# Minibinder design against a YdbS-like PH domain-containing protein

The target is a YdbS-like PH domain-containing protein.

Target sequence: MLNENVLWEGKPFNYGIPSFTRYQITERRVIVEKGIFTKRREEIQLYRIRDITLKRNLLERILKFGDITIYSTDTTTPTYMLRNIRDSINVTDLLGQAAENARVKNRAQELTEIQVQ

Starting binder sequence: SEEEMAELVARAAEAVVAYLAAGDEESLEEIARQMIEFMGLDGAEKFFDALYDEVVRRIEEDGSLPNPRAMRRRFRAMRRFFFRLLRAKRAAQ

The predicted pose of the binder on its target:
């Protein structure tokens, strides 16, 4: 059960065909759920995100779709692509702000832990 | 969903009308090619049919457009290009 505030959720656009992939961005992580019968769940901690890129061709720019590639220090998922995301610029901006907020919060928590020692 | 598709058609129609007014045939052709690439042959055809209806409607209803007769002529050319490409891709399968 997710105990975090969900900032955004969506599915990759599949041109009118239902998608069995769901993405969520929370205050702390990006969550990817895939599958129908056997579900897979992958998570990327926001504070570990180092770079986010958006790739769009002409039609994608017009329709406001795009592929968002996440680069992180996670050893399991160092690179992950959110595919065919609607309103991709807005989602990229939201993710970038959430990642920065998470990095700041993580640094403050680390400093507090050092001081208590 | 039908609402998501209508929104996408509206976005495409806005851009196509702008390119038609400007006479930017290269962008119109690139849009046609990318529709087929991203939507597949049947999906692109369905999307273009809806796009065509919406663009024609906007040209007819917007009295502020600078050259609607030329724009309609260019859009018919874009349609011919799209269906030539669609037919060629189907024949290659």
């Amino acid at each position: 059960m997710l105990n975090e505030n969900v900032l955004w959720e969506g599915k990759p656009f599949n041109y009118g065909i239902p998608s069995f992939t769901r993405y969520q961005i929370t205050e702390r992580r990006v969550i990817v759920e895939k599958g129908i019968f056997t579900k897979r769940r992958e998570e990327i901690q926001l504070y570990r995100i180092r770079d986010i890129t958006l790739k769009r061709n002409l039609l994608e720019r017009i329709l406001k779709f795009g592929d968002i590639t996440i680069y992180s220090t996670d050893t399991t998922t160092p690179t992950y692509m959110l595919r065919n995301i609607r309103d991709s610029i807005n989602v990229t901006d939201l993710l970038g702000q959430a990642a920065e907020n998470a990095r700041v919060k993580n640094r403050a928590q680390e400093l507090t832990e050092i001081q208590v020692q | 969903s039908e609402e998501e598709m209508a929104e996408l058609v509206a976005r495409a129609a806005e851009a196509v009308v702008a390119y038609l007014a400007a006479g930017d045939e290269e962008s119109l052709e690139e849009i046609a090619r990318q529709m087929i690439e991203f939507m597949g042959l049947d999906g692109a055809e369905k999307f273009f049919d809806a796009l065509y209806d919406e663009v024609v409607r906007r040209i007819e209803e917007d009295g502020s457009l600078p050259n609607p007769r030329a724009m309609r002529r260019r859009f018919r050319a874009m349609r011919r290009f799209f269906f030539r490409l669609l037919r060629a891709k189907r024949a290659a399968q």

All structures and outcomes here come from prediction, and none has been measured.

## The target's Leu63 and the loops around it

The first variant carries R11G, in binder helix 1. Arg11 lies against the target's Leu63 and Lys64, hydrogen-bonds to the Leu63 backbone and forms a salt bridge with Asp87. The variant is inferior by the score to the starting design, which remains the parent sequence. No reliable binding pose emerges. Glycine removes the whole side chain and may also loosen the helix.

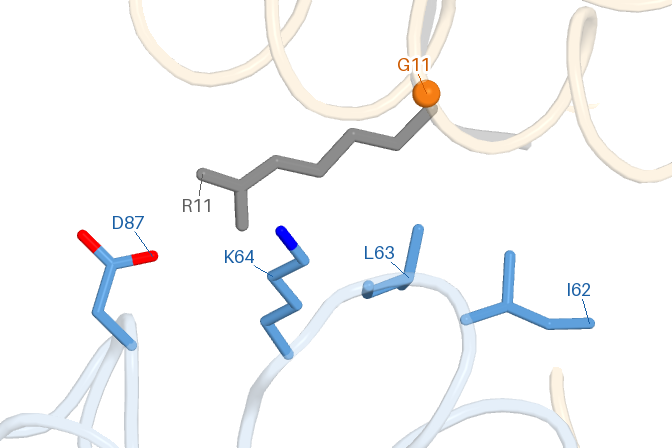
R11G overlaid on the parent's pose near target Ile62, Leu63, Lys64 and Asp87, with the old side chain in gray, the new residue in orange and the target in blue. Dashes in these pictures mark polar contacts in a single prediction; only those that persist from model to model count as bonds in the text.

F38L/F47V shrinks two aromatic binder residues. Phe38, in helix 2, rests on the target's Tyr15 and Asn57, while Phe47, in helix 3, only grazes target Leu63. By the score, the pair is inferior to the parent sequence. The binder cannot be placed with confidence. Lost hydrophobic bulk may be the cause, but neither mutation can be singled out.

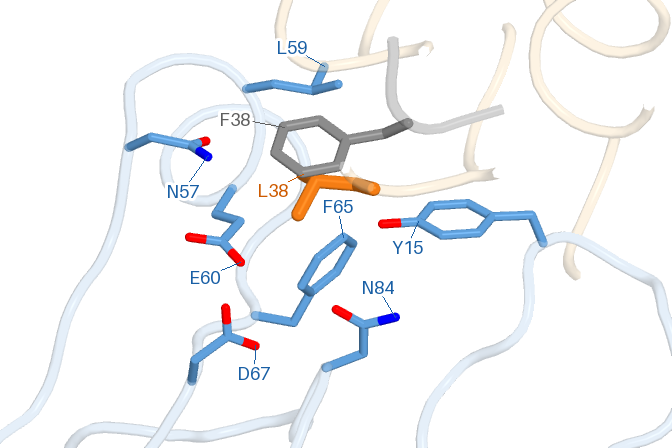
F38L among target Tyr15, Asn57, Leu59, Glu60 and their neighbors.

G43Q adds a side chain in binder helix 3, where Gly43 has no steady contact with the target. This variant is superior by the score and becomes the parent sequence. Gln43 reaches Ile17 in a target loop, which probably helps by extending the interface. Glutamine also suits a helix better than glycine does.

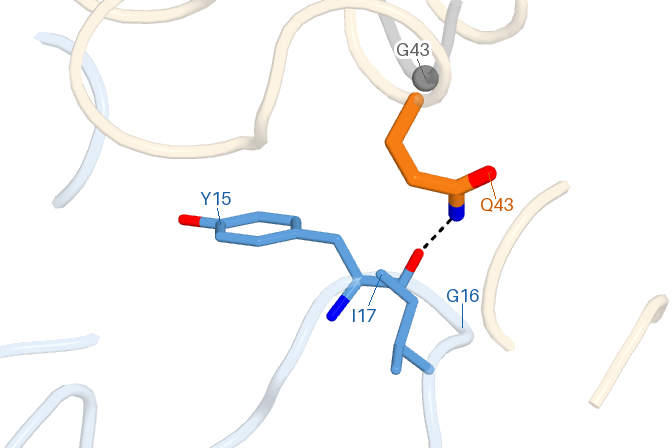
G43Q beside target Tyr15, Gly16 and Ile17.

## Both ends of the target helix, and Arg86

Q34R alters binder helix 2. Gln34 sits against the target's Asn57 and Leu59 and hydrogen-bonds to the backbone of Leu58 and Leu59, at the start of a short helix. The result is far inferior by the score, and the pose becomes uncertain. Arginine may be too large here, and its positive charge is a poor match for the exposed backbone NH groups at a helix's beginning.

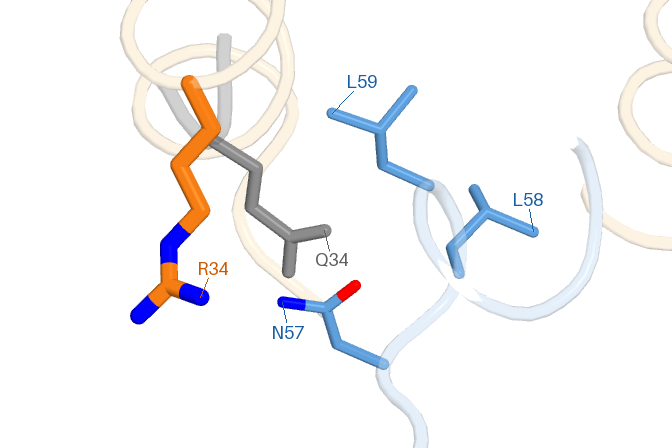
Q34R next to target Asn57, Leu58 and Leu59.

R11V replaces the binder arginine that touches target Leu63 and Lys64 and hydrogen-bonds to the Leu63 backbone. By the score, this variant is far inferior to the parent sequence. The prediction settles on no dependable arrangement. Valine is probably too short to cover Leu63 as arginine does, and its branching close to the backbone is unfavorable in a helix.

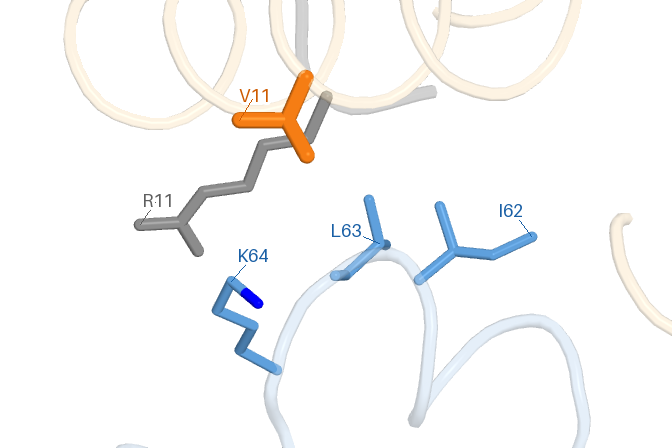
R11V superposed on the parent's pose, with target Ile62, Leu63 and Lys64.

E4Y puts an aromatic ring early in binder helix 1, where Glu4 forms a salt bridge with target Arg86. The variant is about level with the parent sequence by the score and is not kept. Tyr4 lies against the target's Phe13, Phe65 and Arg86, so the added packing may roughly repay the lost charge pair.

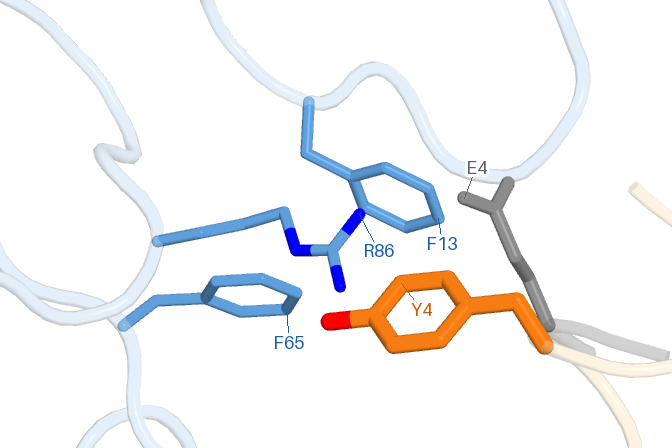
E4Y with target Phe13, Phe65 and Arg86.

E4Y/R11E changes both the binder's Glu4, the partner of target Arg86, and its Arg11, which meets target Leu63 and Lys64. The combination proves far inferior by the score and has no trustworthy pose. Since E4Y alone is neutral, R11E is the likely cause. Glutamate is shorter than arginine, cannot donate a hydrogen bond and may be repelled by the target's Asp87.

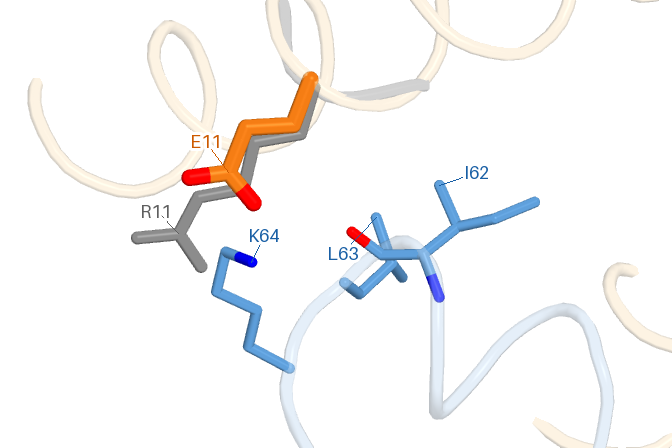
R11E laid onto the parent's pose beside target Ile62, Leu63 and Lys64.

## Along the target helix: Leu58, Leu59, Glu60 and Ile62

A15S/I31F alters two nonpolar binder residues. Ala15, in helix 1, touches target Ile62, and Ile31, in helix 2, fits against target Leu58 and Ile62. The variant is inferior by the score, with its placement left unresolved. A hydroxyl may be unwelcome on this hydrophobic surface, or the phenyl ring may crowd it, and the two effects cannot be separated.

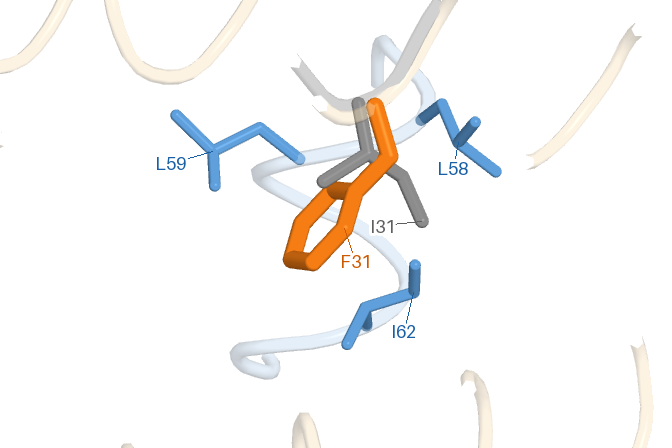
I31F facing target Leu58, Leu59 and Ile62.

Q34G/F38K changes successive turns of binder helix 2. Gln34 contacts target Asn57 and Leu59 and hydrogen-bonds to the Leu58 and Leu59 backbone, while the binder's Phe38 only brushes target Tyr15 and Asn57 in this parent. The variant is far superior by the score, and both mutations enter the parent sequence.

Lys38 lies along target Glu60 and forms salt bridges with Glu60 and Asp67, whereas Gly34 keeps only faint contact with target Asn57 and Leu59. Elsewhere, binder Met5 gains contact with target Phe13, and binder Arg11 stops resting against target Lys64. Pairing lysine with the acidic patch is a plausible source of the gain, and glycine may allow a closer approach, but neither mutation is tested alone.

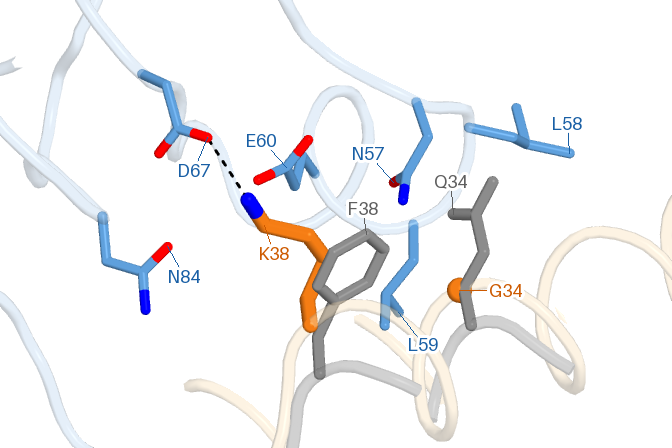
Q34G/F38K with target Asn57, Leu58, Leu59, Glu60, Asp67 and Asn84.

A15L enlarges the binder's Ala15, whose methyl group meets target Ile62. By the score it is far inferior to the parent sequence. No convincing complex is predicted. Leucine is hydrophobic too, so the likely problem is a lack of room.

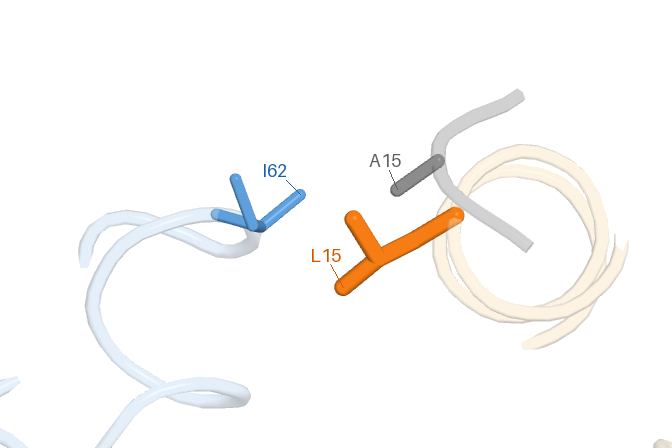
A15L opposite target Ile62.

I31Y replaces the binder isoleucine that nestles against target Leu58 and Ile62. This variant comes out far inferior by the score, without a well-defined pose. Together with the earlier variant containing I31F, it suggests that a large, rigid ring fits this site less well than an aliphatic side chain.

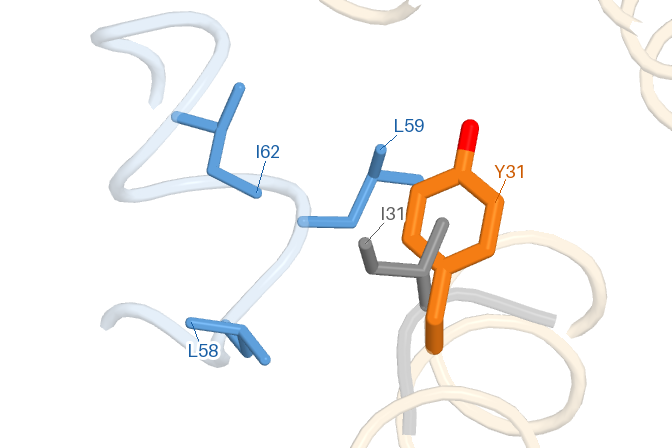
I31Y overlaid on the parent's pose, with target Leu58, Leu59 and Ile62.

A12L lengthens Ala12 of binder helix 1, which makes only glancing contact with target Ile62 and Leu63. The variant is superior by the score and takes over as the parent sequence. Leu12 presses against target Leu59 and Ile62, probably filling space that alanine leaves empty. Binder Arg11 now touches target Ile62, sits near the like charge of Lys64 and loses its hydrogen bond to the Leu63 backbone, so that bond appears dispensable in this setting.

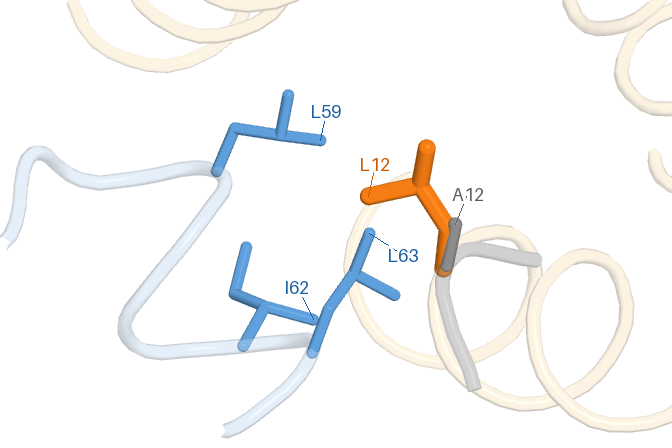
A12L beside target Leu59, Ile62 and Leu63.

## The target's Phe13 and Tyr15, and outlying binder positions

D53E lengthens an acidic residue in binder helix 3, where Asp53 makes no lasting target contact. The variant is comparable to the parent sequence by the score and is not adopted. Glu53 also stays clear of the target, consistent with a conservative change outside the interface.

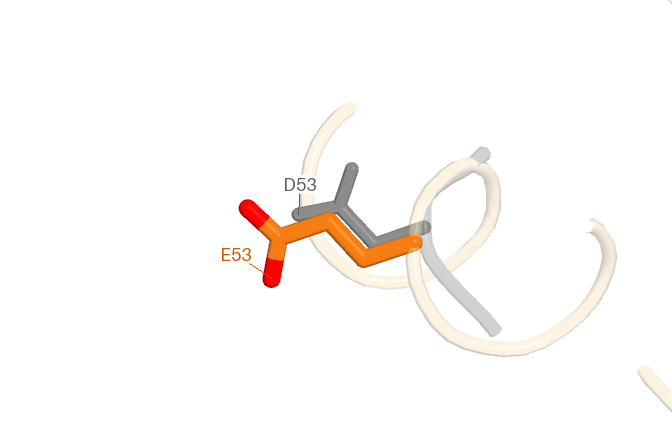
D53E, with no target residue close enough to draw.

M5I/G34Q replaces the binder's Met5, which lies against target Phe13 and Tyr15, and restores glutamine at its Gly34, which skims target Asn57 and Leu59. By the score, this variant is inferior. Ile5 keeps the same aromatic partners, and Gln34 contacts target Asn57 and Leu59 with a hydrogen bond to Asn57. Binder Arg11 also regains its bond to the target's Leu63 backbone. These contacts do not explain the decline, and either mutation could be responsible.

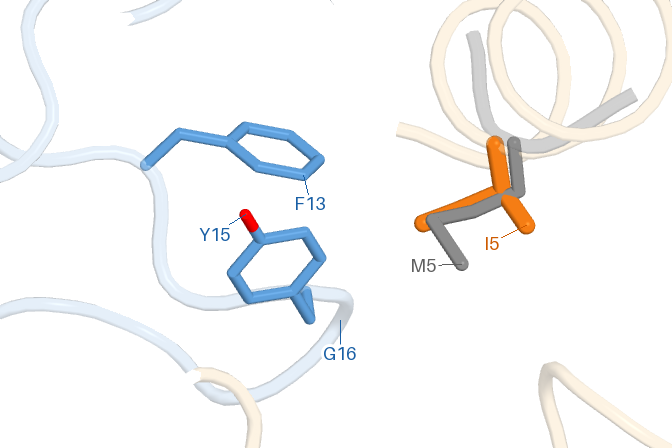
M5I near target Phe13, Tyr15 and Gly16.

E4L/A77S removes the salt bridge from binder Glu4 to target Arg86 and alters Ala77 in binder helix 4, which has no steady target partner. The pair is roughly equal to the parent sequence by the score and is set aside. Leu4 leans on target Phe13 and Arg86, while Ser77 stays off the interface. As with tyrosine at position 4, packing seems able to substitute for the charge pair.

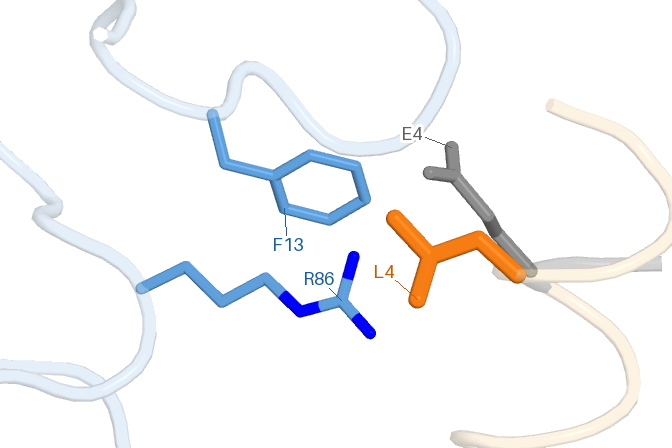
E4L with target Phe13 and Arg86.

A77S alone changes only that helix 4 alanine, which lies away from the target. By the score the design is essentially unchanged, and the parent sequence stays. Ser77 picks up no stable contact, and its neutrality suggests that E4L is close to neutral as well.

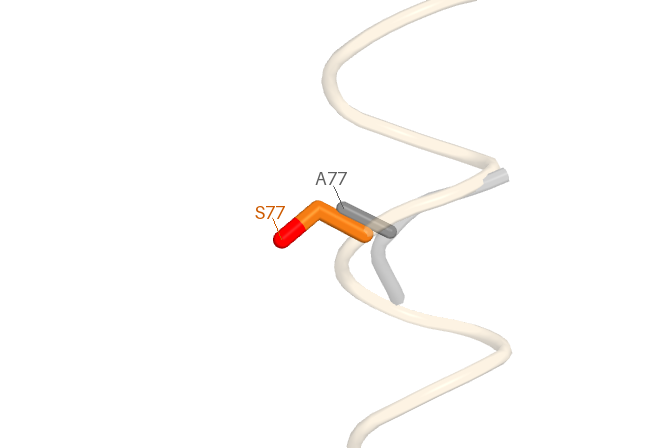
A77S, with no target residue within drawing range.

## Binder helices 2 and 3 and the target's Leu58 and Leu59

E30Y/M35R mutates two residues of binder helix 2: Glu30, which touches target Leu58, and Met35, which covers target Leu59. The variant is far inferior by the score, and its position on the target is uncertain. Burying arginine's charge against a leucine would be costly, though the bulky tyrosine may also contribute.

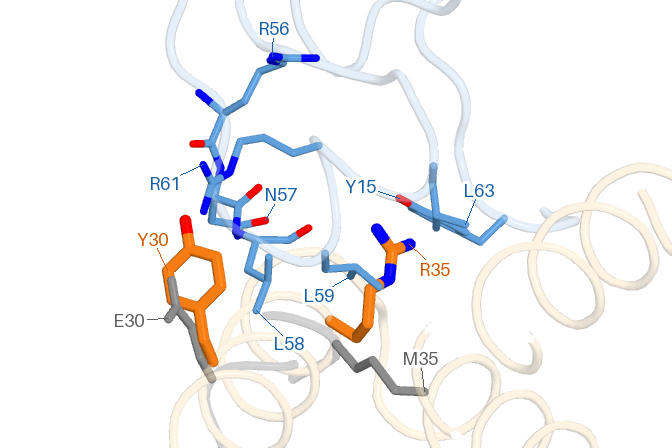
E30Y/M35R laid onto the parent's pose, with target residues including Arg56, Leu58, Leu59 and Arg61.

A44G removes a methyl group from binder helix 3, where Ala44 has no persistent target contact. The variant is on a par with the parent sequence by the score and is not carried forward. Gly44 likewise stays out of the interface, and a new contact between binder Met39 and target Leu59 brings no evident benefit.

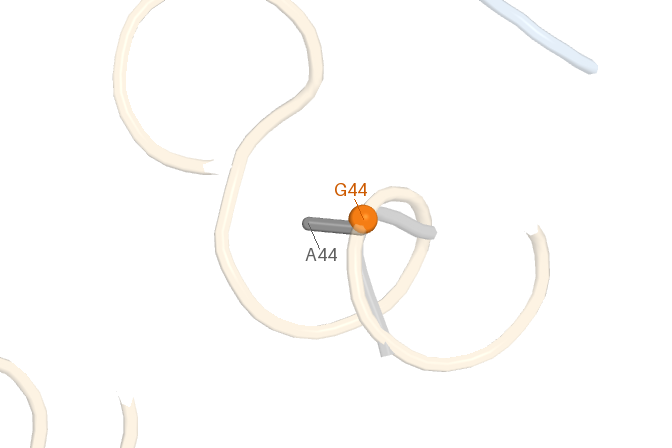
A44G, with no target residue near enough to show.

## The whole interface

The best design carries A12L/Q34G/F38K/G43Q. It is far superior by the score to the starting design, and its interface is predicted with confidence.

Final binder sequence: SEEEMAELVARLAEAVVAYLAAGDEESLEEIARGMIEKMGLDQAEKFFDALYDEVVRRIEEDGSLPNPRAMRRRFRAMRRFFFRLLRAKRAAQ

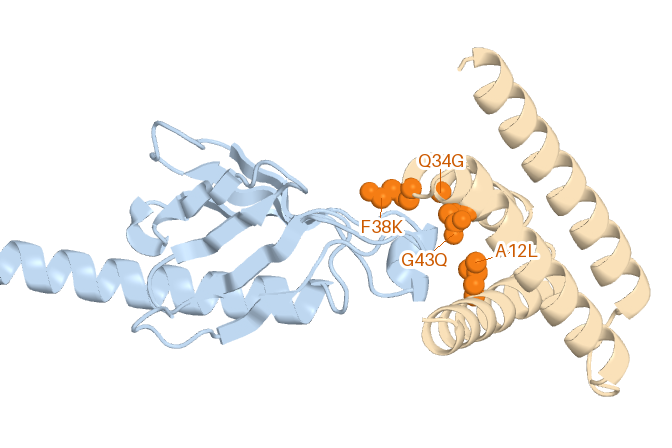
The final complex, with the target in pale blue, the binder in pale orange and the side chains that differ from the start as orange spheres.

The predictions favor a closely fitted hydrophobic surface around the target's Leu58, Leu59, Ile62 and Leu63. The binder supplies it through Leu8, Leu12, Ala15, Tyr19, Ile31 and Met35, flanked by Arg11 and Glu30. Size matters at each site: leucine is preferred to alanine at position 12, the reverse holds at 15, and isoleucine suits 31. At position 11, the long arginine side chain fares better than every replacement tried.

Beside this patch, the predictions favor lysine at binder position 38 together with glycine at 34. In the final model, Lys38 pairs with the target's Glu60 and Asp67 and hydrogen-bonds to its Asn84. The binder's Met5, Leu8 and Met39 cover the aromatic loop residues Phe13, Tyr15 and Phe65 of the target, and binder Gln43 extends the interface to target Ile17. Binder position 4 accepts glutamate, tyrosine or leucine, and the small changes tried at 44, 53 and 77 make little difference.

The predictions disfavor glycine, valine or glutamate at binder position 11, leucine at 15, an aromatic ring at 31 and arginine at 34. A charge at 35 is also suspect, although the evidence comes only from a double mutation.